# A Minibinder Against a DUF6884 Domain-Containing Protein, One Change at a Time

The target is a DUF6884 domain-containing protein from *Brochothrix*; the sequence shown may be a single domain of it.

Target: MTVIIASGKPKCWDKTVETVPTKASDVYTGTFHRLCRDYTKHFLTTETVLILSPYYGLVELDKVLTETYDVRFNASGINKNTIQASQLKAQWLKLKEPEQSIYLFGGEKFIKVVKAFMTEDESNRVKYPLVGLGGIGYMQQKMKLSLLANEPFHNTKDKII

Starting binder, the first template: NPALSQDEEDDLAEELQSKLEDAMLEIKRKNPGLSKEEIKEQAYRRVSEETGASEEYLRKIFSFQPFDPLDLEDQ

Backbone model:
């Protein structure tokens, strides 16, 4: 099982003058990202975890990141300011594991991003537990309530959009 | 603002959550005798004044934090 987590916008470097080399697991500090990390650690502890950054692309948790950025995926997904589909495809080919289920923790815009770098068969297997919940506040609430109740919700979203 | 796209609303929510955390930690650092409630009330007011977001909205989005930043007492 592969878990892909949206980076979110807030980064540890947003509050500092210098951009200290930092592991990807420590770079993203926003409420949404932290909830995704807590949820996946608690309910998905044996899985490969990748962060999907609009600048760095797919990154492993131990990857040291050295540059800050101010770009985002938008409603069209990939755009002129972000990592491009060809770069994401190359990363995915190196990082993917055969014959595994894929979960993506992110909003609806990530469906277009995924379709740009995965094969049709792969993209059709991706599950999106947070899609359809509404804006980021509803996604955060769902994860917060799930953690408080110790009851997962990711295994009830088996339809691909 | 009803003119904002969903992406823009989401970015704003994340920015406000970050601003609230920062304000709470700064107020605590400068005012170690204040209670957690006093610190939070001052933080909501400060961020509301700086950004125009209502204090009601700020309290709502802060409730989603996975932990209370003020629980890191003396650290």
């Amino acid at each position: 099982m592969t878990v892909i987590i949206a980076s979110g916008k807030p980064k540890c470097w947003d509050k500092t003058v210098e951009t200290v080399p930092t592991k990807a697991s420590d770079v993203y500090t926003g409420t949404f990202h932290r909830l995704c990390r807590d949820y996946t650690k608690h309910f998905l502890t044996t899985e490969t975890v990748l962060i999907l950054s609009p600048y760095y692309g797919l990154v492993e948790l131990d990857k040291v990141l050295t540059e800050t950025y101010d770009v985002r995926f938008n409603a069209s997904g990939i755009n002129k300011n972000t990592i491009q589909a060809s770069q994401l495809k190359a990363q995915w080919l190196k990082l993917k594991e055969p014959e595994q289920s894929i979960y993506l923790f992110g909003g609806e815009k990530f469906i277009k991003v995924v379709k740009a770098f995965m094969t049709e068969d792969e993209s059709n297997r991706v599950k999106y537990p947070l899609v359809g919940l509404g804006g980021i506040g509803y996604m955060q609430q769902k994860m917060k309530l799930s953690l408080l109740a110790n009851e997962p919700f990711h295994n009830t979203k088996d339809k691909i959009i | 603002n009803p003119a904002l796209s969903q992406d823009e609303e989401d970015d704003l929510a994340e920015e406000l959550q970050s601003k609230l955390e920062d304000a709470m930690l700064e107020i605590k650092r400068k005012n170690p005798g204040l209670s957690k409630e006093e610190i939070k009330e001052q933080a909501y007011r400060r961020v509301s004044e700086e950004t125009g977001a209502s204090e009601e909205y700020l309290r709502k989005i802060f409730s989603f934090q996975p932990f209370d930043p003020l629980d890191l007492e003396d650290q």

All structures and binding outcomes below were computed by a model, and none was measured in the laboratory.

## 1. F64D

Phe64 of the binder sits near the end of helix 3. In the template its ring rested against the target's Gly137, Gln140 and Gln141. The substitution put a short, negatively charged aspartate there. The variant is predicted to bind more weakly than the template, which therefore stayed as it was. Asp64 kept only slight contact with Gly137 and Gln141, although the binder's Glu14 and Glu15 picked up new contacts with the target's Gly8 and Lys9. A likely reason is that aspartate is too small and too polar to replace the broad nonpolar surface of phenylalanine.

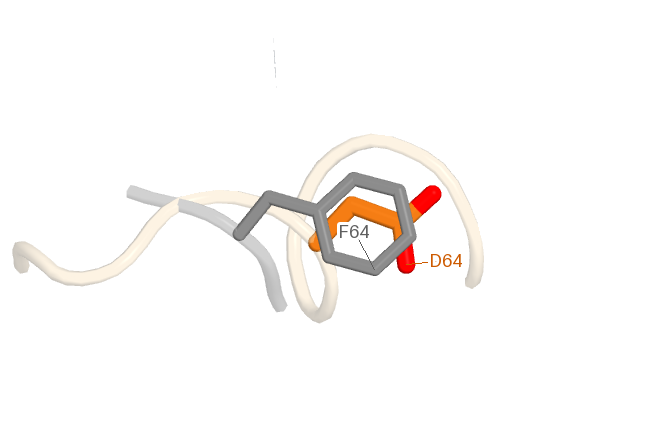
Close-up of F64D, with the old side chain in gray, the new one in orange and the old binder laid onto the new pose; the target is colored blue, but none of its residues is close enough to be drawn. These views use one predicted model apiece and draw its polar contacts as dashes; the description keeps to bonds found in a majority of the models.

## 2. F64G/F67N

This variant returned to Phe64 and also changed Phe67, which lies in the loop after helix 3 and packed against the target's Arg34. Glycine replaced the first and asparagine the second. Together the two substitutions are expected to reduce affinity, so the template was kept. Gly64 only grazed Gly137 and Gln141, and Asn67 made faint contact with Arg34, Leu35 and Lys144. Two aromatic rings were lost at once, which probably removed much of the nonpolar contact at this end of the binder. The pair cannot show which loss mattered more.

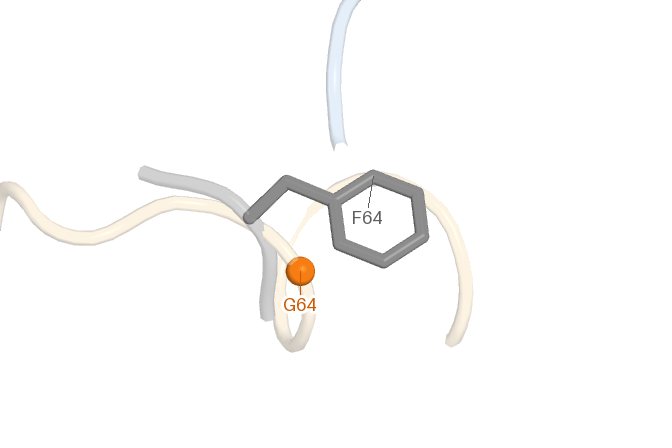
Close-up of F64G from the F64G/F67N variant, with the old binder laid onto the new pose; no target residue is close enough to be drawn.

## 3. D10T/D22L

Both positions are in helix 1. Asp10 touched the target's Ile136 and its side chain hydrogen-bonded to that residue's backbone, while Asp22 formed a salt bridge with the target's Lys15. Threonine went in at 10 and leucine at 22. The variant is predicted to bind more weakly, and the template did not change. Thr10 still touched Ile136 but without the hydrogen bond. Leu22 lay against the target's Pro10, Asp14 and Lys15. The whole pose shifted, and the binder's Asp11 exchanged its salt bridge with Arg72 for one with Lys109. One plausible factor is that leucine, being uncharged, cannot pair with Lys15, but the two substitutions were not separated.

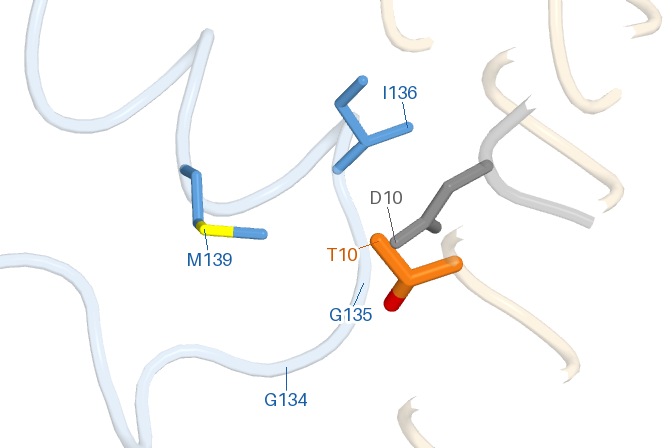
Close-up of D10T from the D10T/D22L variant, with the target's Gly134, Gly135, Ile136 and Met139.

## 4. D10E/E14D

Here two acidic residues of helix 1 changed length but not charge. Asp10, with its hydrogen bond to the backbone of Ile136, became glutamate. Glu14, which lay against the target's Pro10 and Ile136, became aspartate. The model expects this swap to destabilize the complex, so the template remained in place. Glu10 touched Ile136 without the hydrogen bond. Asp14 reached new partners, resting on Pro10 and Gly30 and hydrogen-bonding through its side chain to the backbones of Thr31 and Phe32. Meanwhile the binder's Asp7 lost its salt bridge with Lys109. Since charge was conserved at both positions, side-chain length may be what counts here, though at which position is unclear.

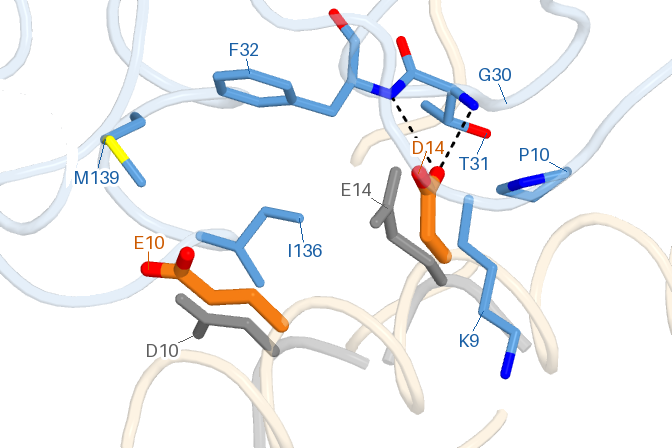
Close-up of D10E/E14D, with the target's Lys9, Pro10, Gly30, Thr31, Phe32, Ile136 and Met139.

## 5. Q17Y/D22F

Gln17, midway along helix 1, hydrogen-bonded to the target's Thr31 and Gln140. Asp22, further along the same helix, held its salt bridge with Lys15. Both were replaced by aromatic residues, tyrosine at 17 and phenylalanine at 22. The variant is predicted to bind far more weakly, and the template was retained. The model did not settle on a trustworthy placement for this binder, so its new contacts cannot be read. Two large rings in place of smaller polar side chains may simply not fit, but the pair leaves open which one did the harm.

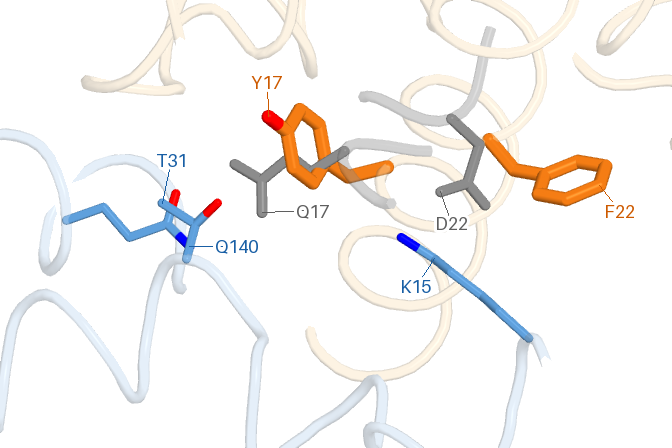
Close-up of Q17Y/D22F, with the target's Lys15, Thr31 and Gln140.

## 6. E14N

Glu14 was substituted again, this time alone. In the template it lay against the target's Pro10 and Ile136. Asparagine is shorter and carries no charge. This substitution is predicted to weaken binding, and the template stood. Asn14 had only marginal contact with the target's Lys9, Ile136 and Gln140, and the contact with Pro10 was gone. The shorter side chain probably could not reach far enough to cover the same surface.

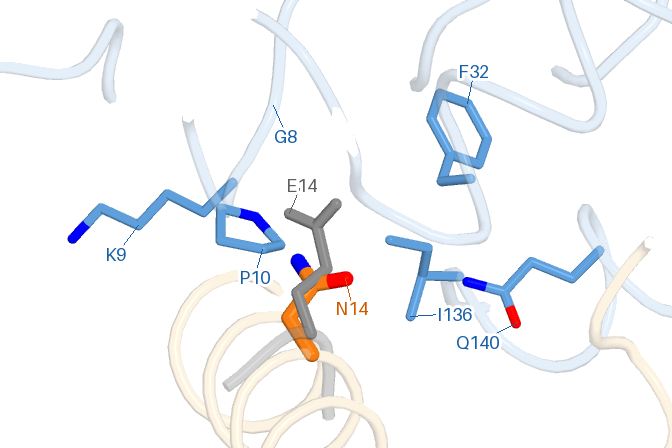
Close-up of E14N, with the target's Gly8, Lys9, Pro10, Phe32, Ile136 and Gln140.

## 7. E14Q

Glutamine has nearly the same shape as the Glu14 it replaced, but no charge. The glutamate's partners in the template were again Pro10 and Ile136. The variant is predicted to bind about as tightly as the template, which was not replaced. Gln14 sat against Lys9 and Ile136, and its side chain hydrogen-bonded to the backbone of Lys9. Set beside E14N, this suggests that length matters more than negative charge at position 14.

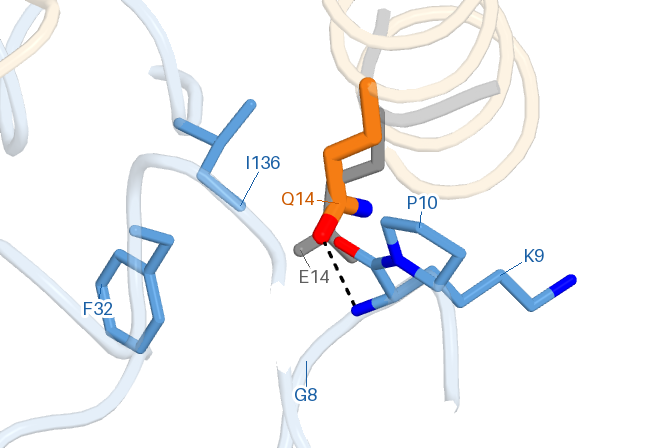
Close-up of E14Q, with the target's Gly8, Lys9, Pro10, Phe32 and Ile136.

## 8. F64L

Position 64 now received leucine, which is nonpolar like phenylalanine but smaller and without a ring. The old side chain touched Gly137, Gln140 and Gln141. Predicted affinity is essentially unchanged, and the template stayed. Leu64 touched the same three target residues, and the binder's Glu14 gained a hydrogen bond to the backbone of Lys9. It seems that a nonpolar side chain of sufficient size can do the work here without being aromatic.

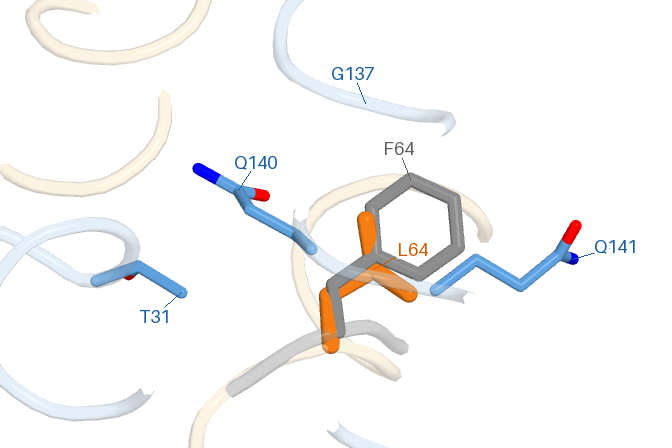
Close-up of F64L, with the target's Thr31, Gly137, Gln140 and Gln141.

## 9. Q65M

Gln65 lies in the loop just after helix 3. Its side chain hydrogen-bonded to the target's Thr31 and Arg34, and its backbone hydrogen-bonded to Lys144. The substitution was methionine, which is similar in length but nonpolar. This variant is predicted to bind more tightly, and it became the new template. Met65 kept the backbone hydrogen bond to Lys144 but lost both side-chain hydrogen bonds. Elsewhere, the binder's Glu14 gained hydrogen bonds to the backbones of Thr31 and Phe32, and Asp7 came to rest on Arg72. Those gains may contribute, but the contacts at position 65 itself do not explain the improvement.

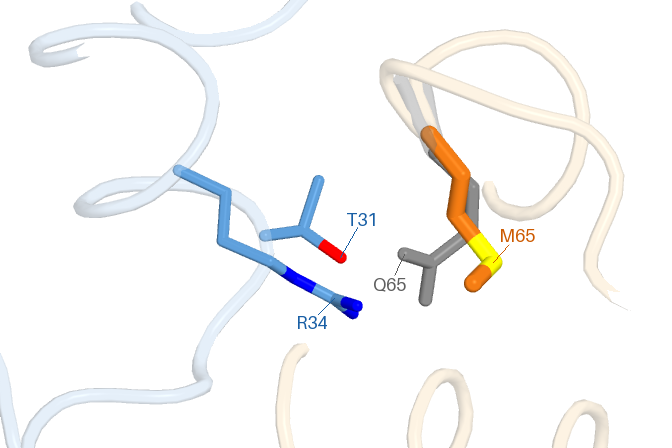
Close-up of Q65M, with the target's Thr31 and Arg34.

## 10. E21D/F64T

In the new template, Glu21 of helix 1 formed a salt bridge with the target's Arg34, and Phe64 still covered Gly137, Gln140 and Gln141. Aspartate replaced the first and threonine the second. The combination is predicted to bind much more weakly, so the Met65 template was kept. Asp21 found no lasting partner on the target, and Thr64 touched only Gly137. The binder's Asp11 also lost a salt bridge with Lys9. Both new side chains are smaller than the old ones, which may account for the lost reach, but the two effects cannot be told apart.

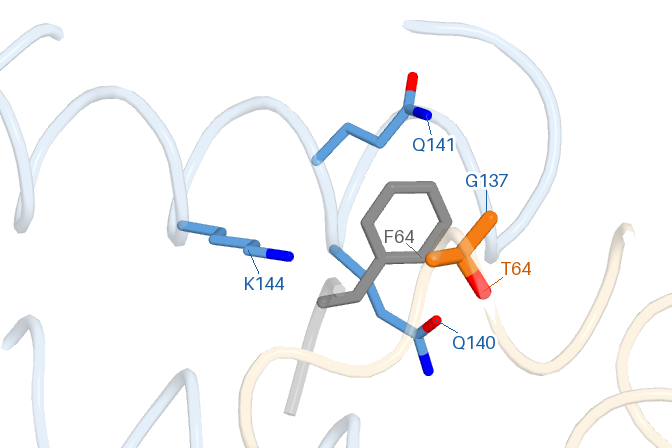
Close-up of F64T from the E21D/F64T variant, with the target's Gly137, Gln140, Gln141 and Lys144.

## 11. M65G

Met65, whose recorded link to the target was a hydrogen bond from its backbone to Lys144, was replaced by glycine. The variant is expected to have lower affinity than the template, which was left unchanged. Gly65 made only light contact with Thr31, Leu35, Gln140 and Lys144, and the backbone hydrogen bond disappeared. In helix 1, Asp7 and Asp11 lost contacts with Arg72 and Lys9. Glycine has no side chain and makes a loop more flexible, which may have made this segment harder to hold in place.

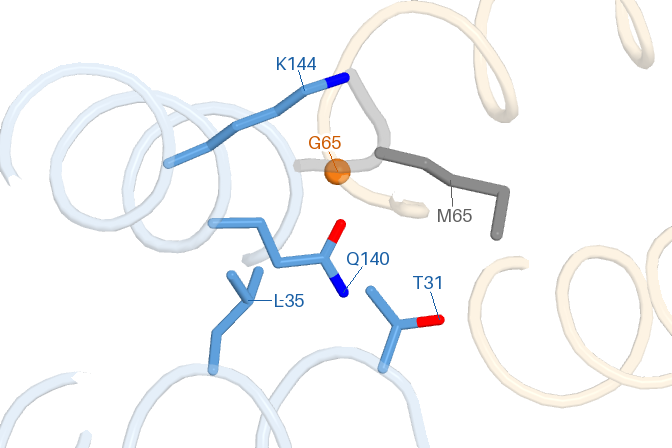
Close-up of M65G, with the old binder laid onto the new pose and the target's Thr31, Leu35, Gln140 and Lys144.

## 12. Q17E

Gln17 was substituted on its own, with glutamate, a side chain of almost the same size that adds a negative charge. The glutamine hydrogen-bonded to Thr31 and Gln140 and lay against Thr31. The variant is predicted to bind far more weakly, and the template held. Yet Glu17 showed the very same contacts as its predecessor. The contacts at this position therefore do not explain the drop. The added charge, facing neutral partners on an already acidic helix, is a possible cause.

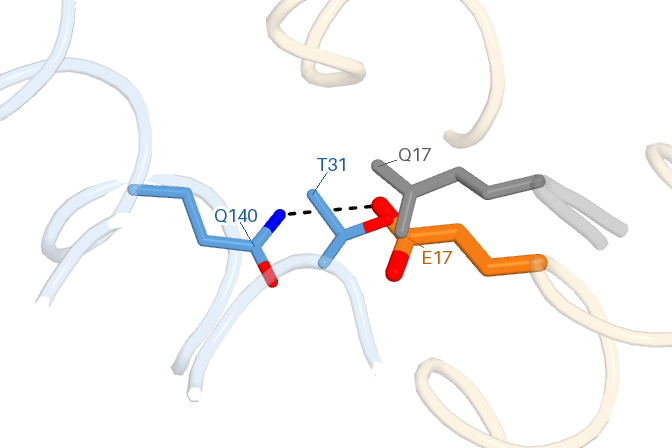
Close-up of Q17E, with the target's Thr31 and Gln140.

## 13. D22Q/F64M

Asp22 and its salt bridge with Lys15 gave way to glutamine, while Phe64 became methionine. The predicted result is weaker binding, and the template was not updated. Gln22 still touched Lys15 but could not form a salt bridge. Met64 contacted Gly137 alone, losing Gln140 and Gln141. Asp7 and Asp11 also gave up salt bridges, with Lys109 and Lys9. The missing charge at 22 offers one plausible reason, but the change at 64 could matter as much.

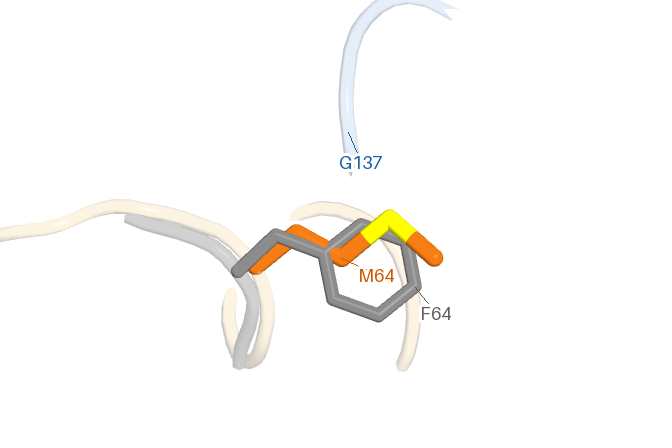
Close-up of F64M from the D22Q/F64M variant, with the old binder laid onto the new pose and the target's Gly137.

## 14. S63H

Ser63, in helix 3, made only slight contact with the target's Lys144. Histidine, with its larger ring, took its place. The variant is predicted to bind more weakly, so the template was kept. The backbone of His63 did form a hydrogen bond to Lys144, and Asp7 gained one to the backbone of Ala75. Against that, Asp11 lost its salt bridge with Lys9 and Glu14 its hydrogen bond to the backbone of Thr31. These losses in helix 1 may outweigh the gains, though the contacts do not show how a change at 63 caused them.

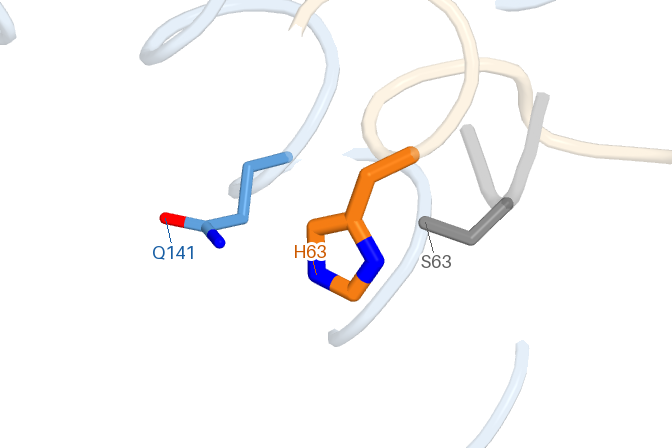
Close-up of S63H, with the target's Gln141.

## 15. D11L/E21R

Asp11 formed salt bridges with the target's Lys9 and Arg72, and Glu21 formed one with Arg34. Leucine went in at 11 and arginine at 21, removing two negative charges and adding a positive one. Even so, the variant is predicted to bind about as tightly as the template, which was not replaced. Leu11 still lay against Lys9 and Arg72, while Arg21 settled on no target residue. Lysine and arginine have long carbon chains below their charged ends, so a nonpolar leucine may pack against them acceptably.

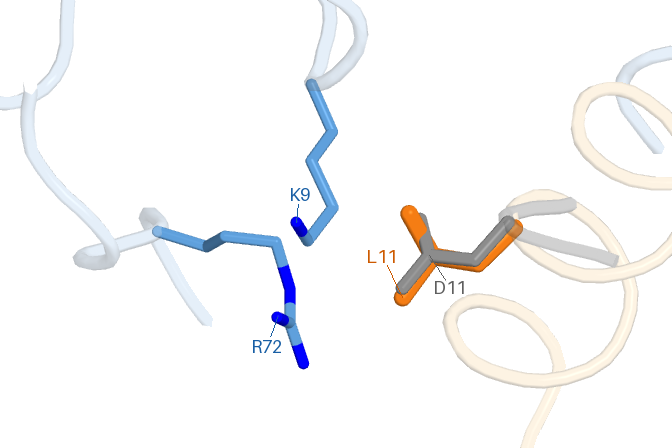
Close-up of D11L from the D11L/E21R variant, with the target's Lys9 and Arg72.

## 16. D11Q/D22F

Two acidic residues of helix 1 were replaced together: Asp11, paired with Lys9 and Arg72, by glutamine, and Asp22, paired with Lys15, by phenylalanine. The variant is predicted to destabilize the complex relative to the template, which stayed. Gln11 hydrogen-bonded to Arg72 but lost Lys9. Phe22 lay against Lys15 without a salt bridge. Glu14 also lost its hydrogen bonds to the backbones of Thr31 and Phe32. Removing two negative charges that faced positive residues is a reasonable explanation, but the share of each is unknown.

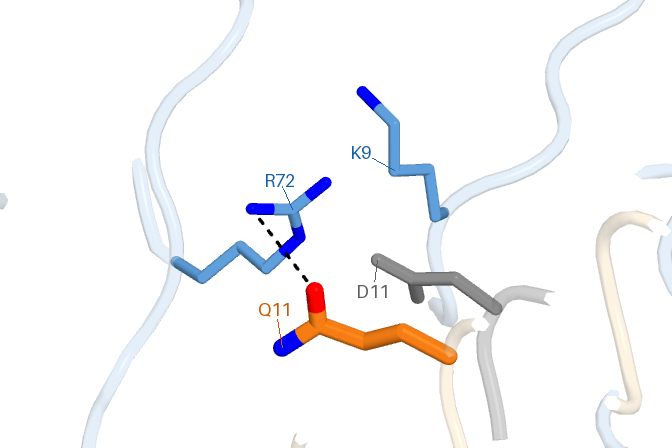
Close-up of D11Q from the D11Q/D22F variant, with the target's Lys9 and Arg72.

## 17. A13F/F64R

Ala13, in helix 1, just brushed the target's Ile136. Phe64 still covered Gly137, Gln140 and Gln141. The substitutions were phenylalanine at 13 and arginine at 64. Together they are predicted to enhance affinity, and this variant became the template. The pose shifted. Phe13 packed against Ile136 and Gly137, while Arg64 lay on Tyr138 and hydrogen-bonded to it, its backbone also hydrogen-bonding to Gln141. The new aromatic ring may supply nonpolar contact that Phe64 used to give, but neither substitution can be credited alone.

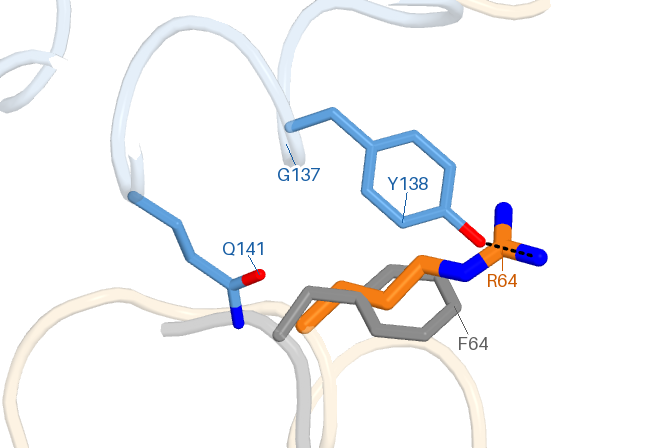
Close-up of F64R from the A13F/F64R variant, with the old binder laid onto the new pose and the target's Gly137, Tyr138 and Gln141.

## 18. D7I

Asp7 lies near the start of helix 1. In the shifted pose of the current template it formed a salt bridge with the target's Arg72 and rested on Asn74 and Ala75. Isoleucine, nonpolar and uncharged, replaced it. The variant is predicted to bind far more weakly, and the template was kept. The model gave no reliable placement, so no new contacts can be described. Isoleucine cannot form a salt bridge with Arg72, which is the simplest likely reason.

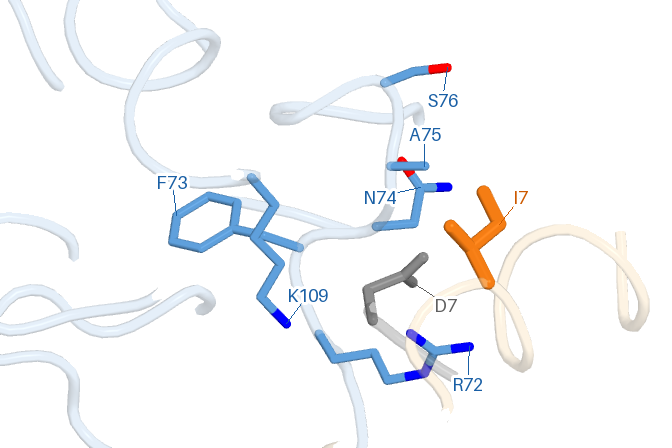
Close-up of D7I, with the variant laid onto the earlier design's pose and the target's Arg72, Phe73, Asn74, Ala75, Ser76 and Lys109.

## The final design

The best design overall is the starting binder with Q65M, A13F and F64R. It is predicted to bind far more tightly than the start.

Final binder: NPALSQDEEDDLFEELQSKLEDAMLEIKRKNPGLSKEEIKEQAYRRVSEETGASEEYLRKIFSRMPFDPLDLEDQ

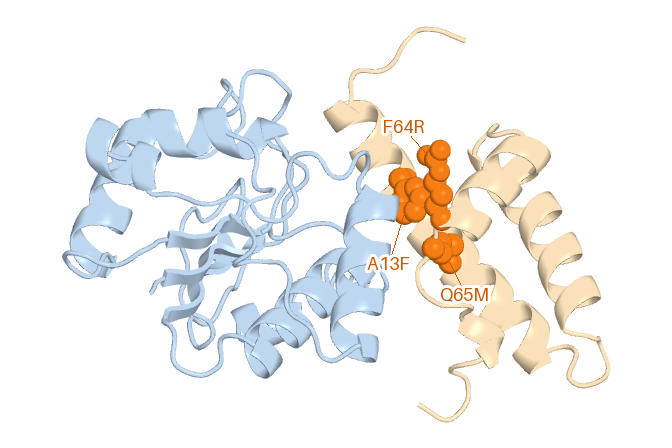
The whole final complex, with the target in pale blue, the binder in pale orange and the side chains that differ from the start as orange spheres.

## What this target wants from a binder

The predictions favor an acidic helix 1 facing the target's basic residues. Asp7 has the clearest support, since replacing it alone was very costly. Asp22 faces Lys15, and every variant lacking it did worse, but always alongside another change. Asp11 appears more tolerant: leucine was acceptable in one pair, while glutamine sat in a weaker one. Asp10 is probably best left alone, as both variants that changed it lost its hydrogen bond and ranked lower, again in pairs.

More negative charge is not always better. Position 17 favors neutral glutamine over glutamate, and position 14 favors a long side chain, either glutamate or glutamine, over asparagine.

Near Ile136 and Gly137, the predictions favor substantial side chains. Leucine matched phenylalanine at 64, whereas aspartate did worse. Arginine at 64 has support only together with phenylalanine at 13. In the loop, methionine at 65 was preferred to both glutamine and glycine, and serine at 63 to histidine. The things to avoid are losing the acid at 7, adding one at 17, shortening 14, and placing glycine at 65.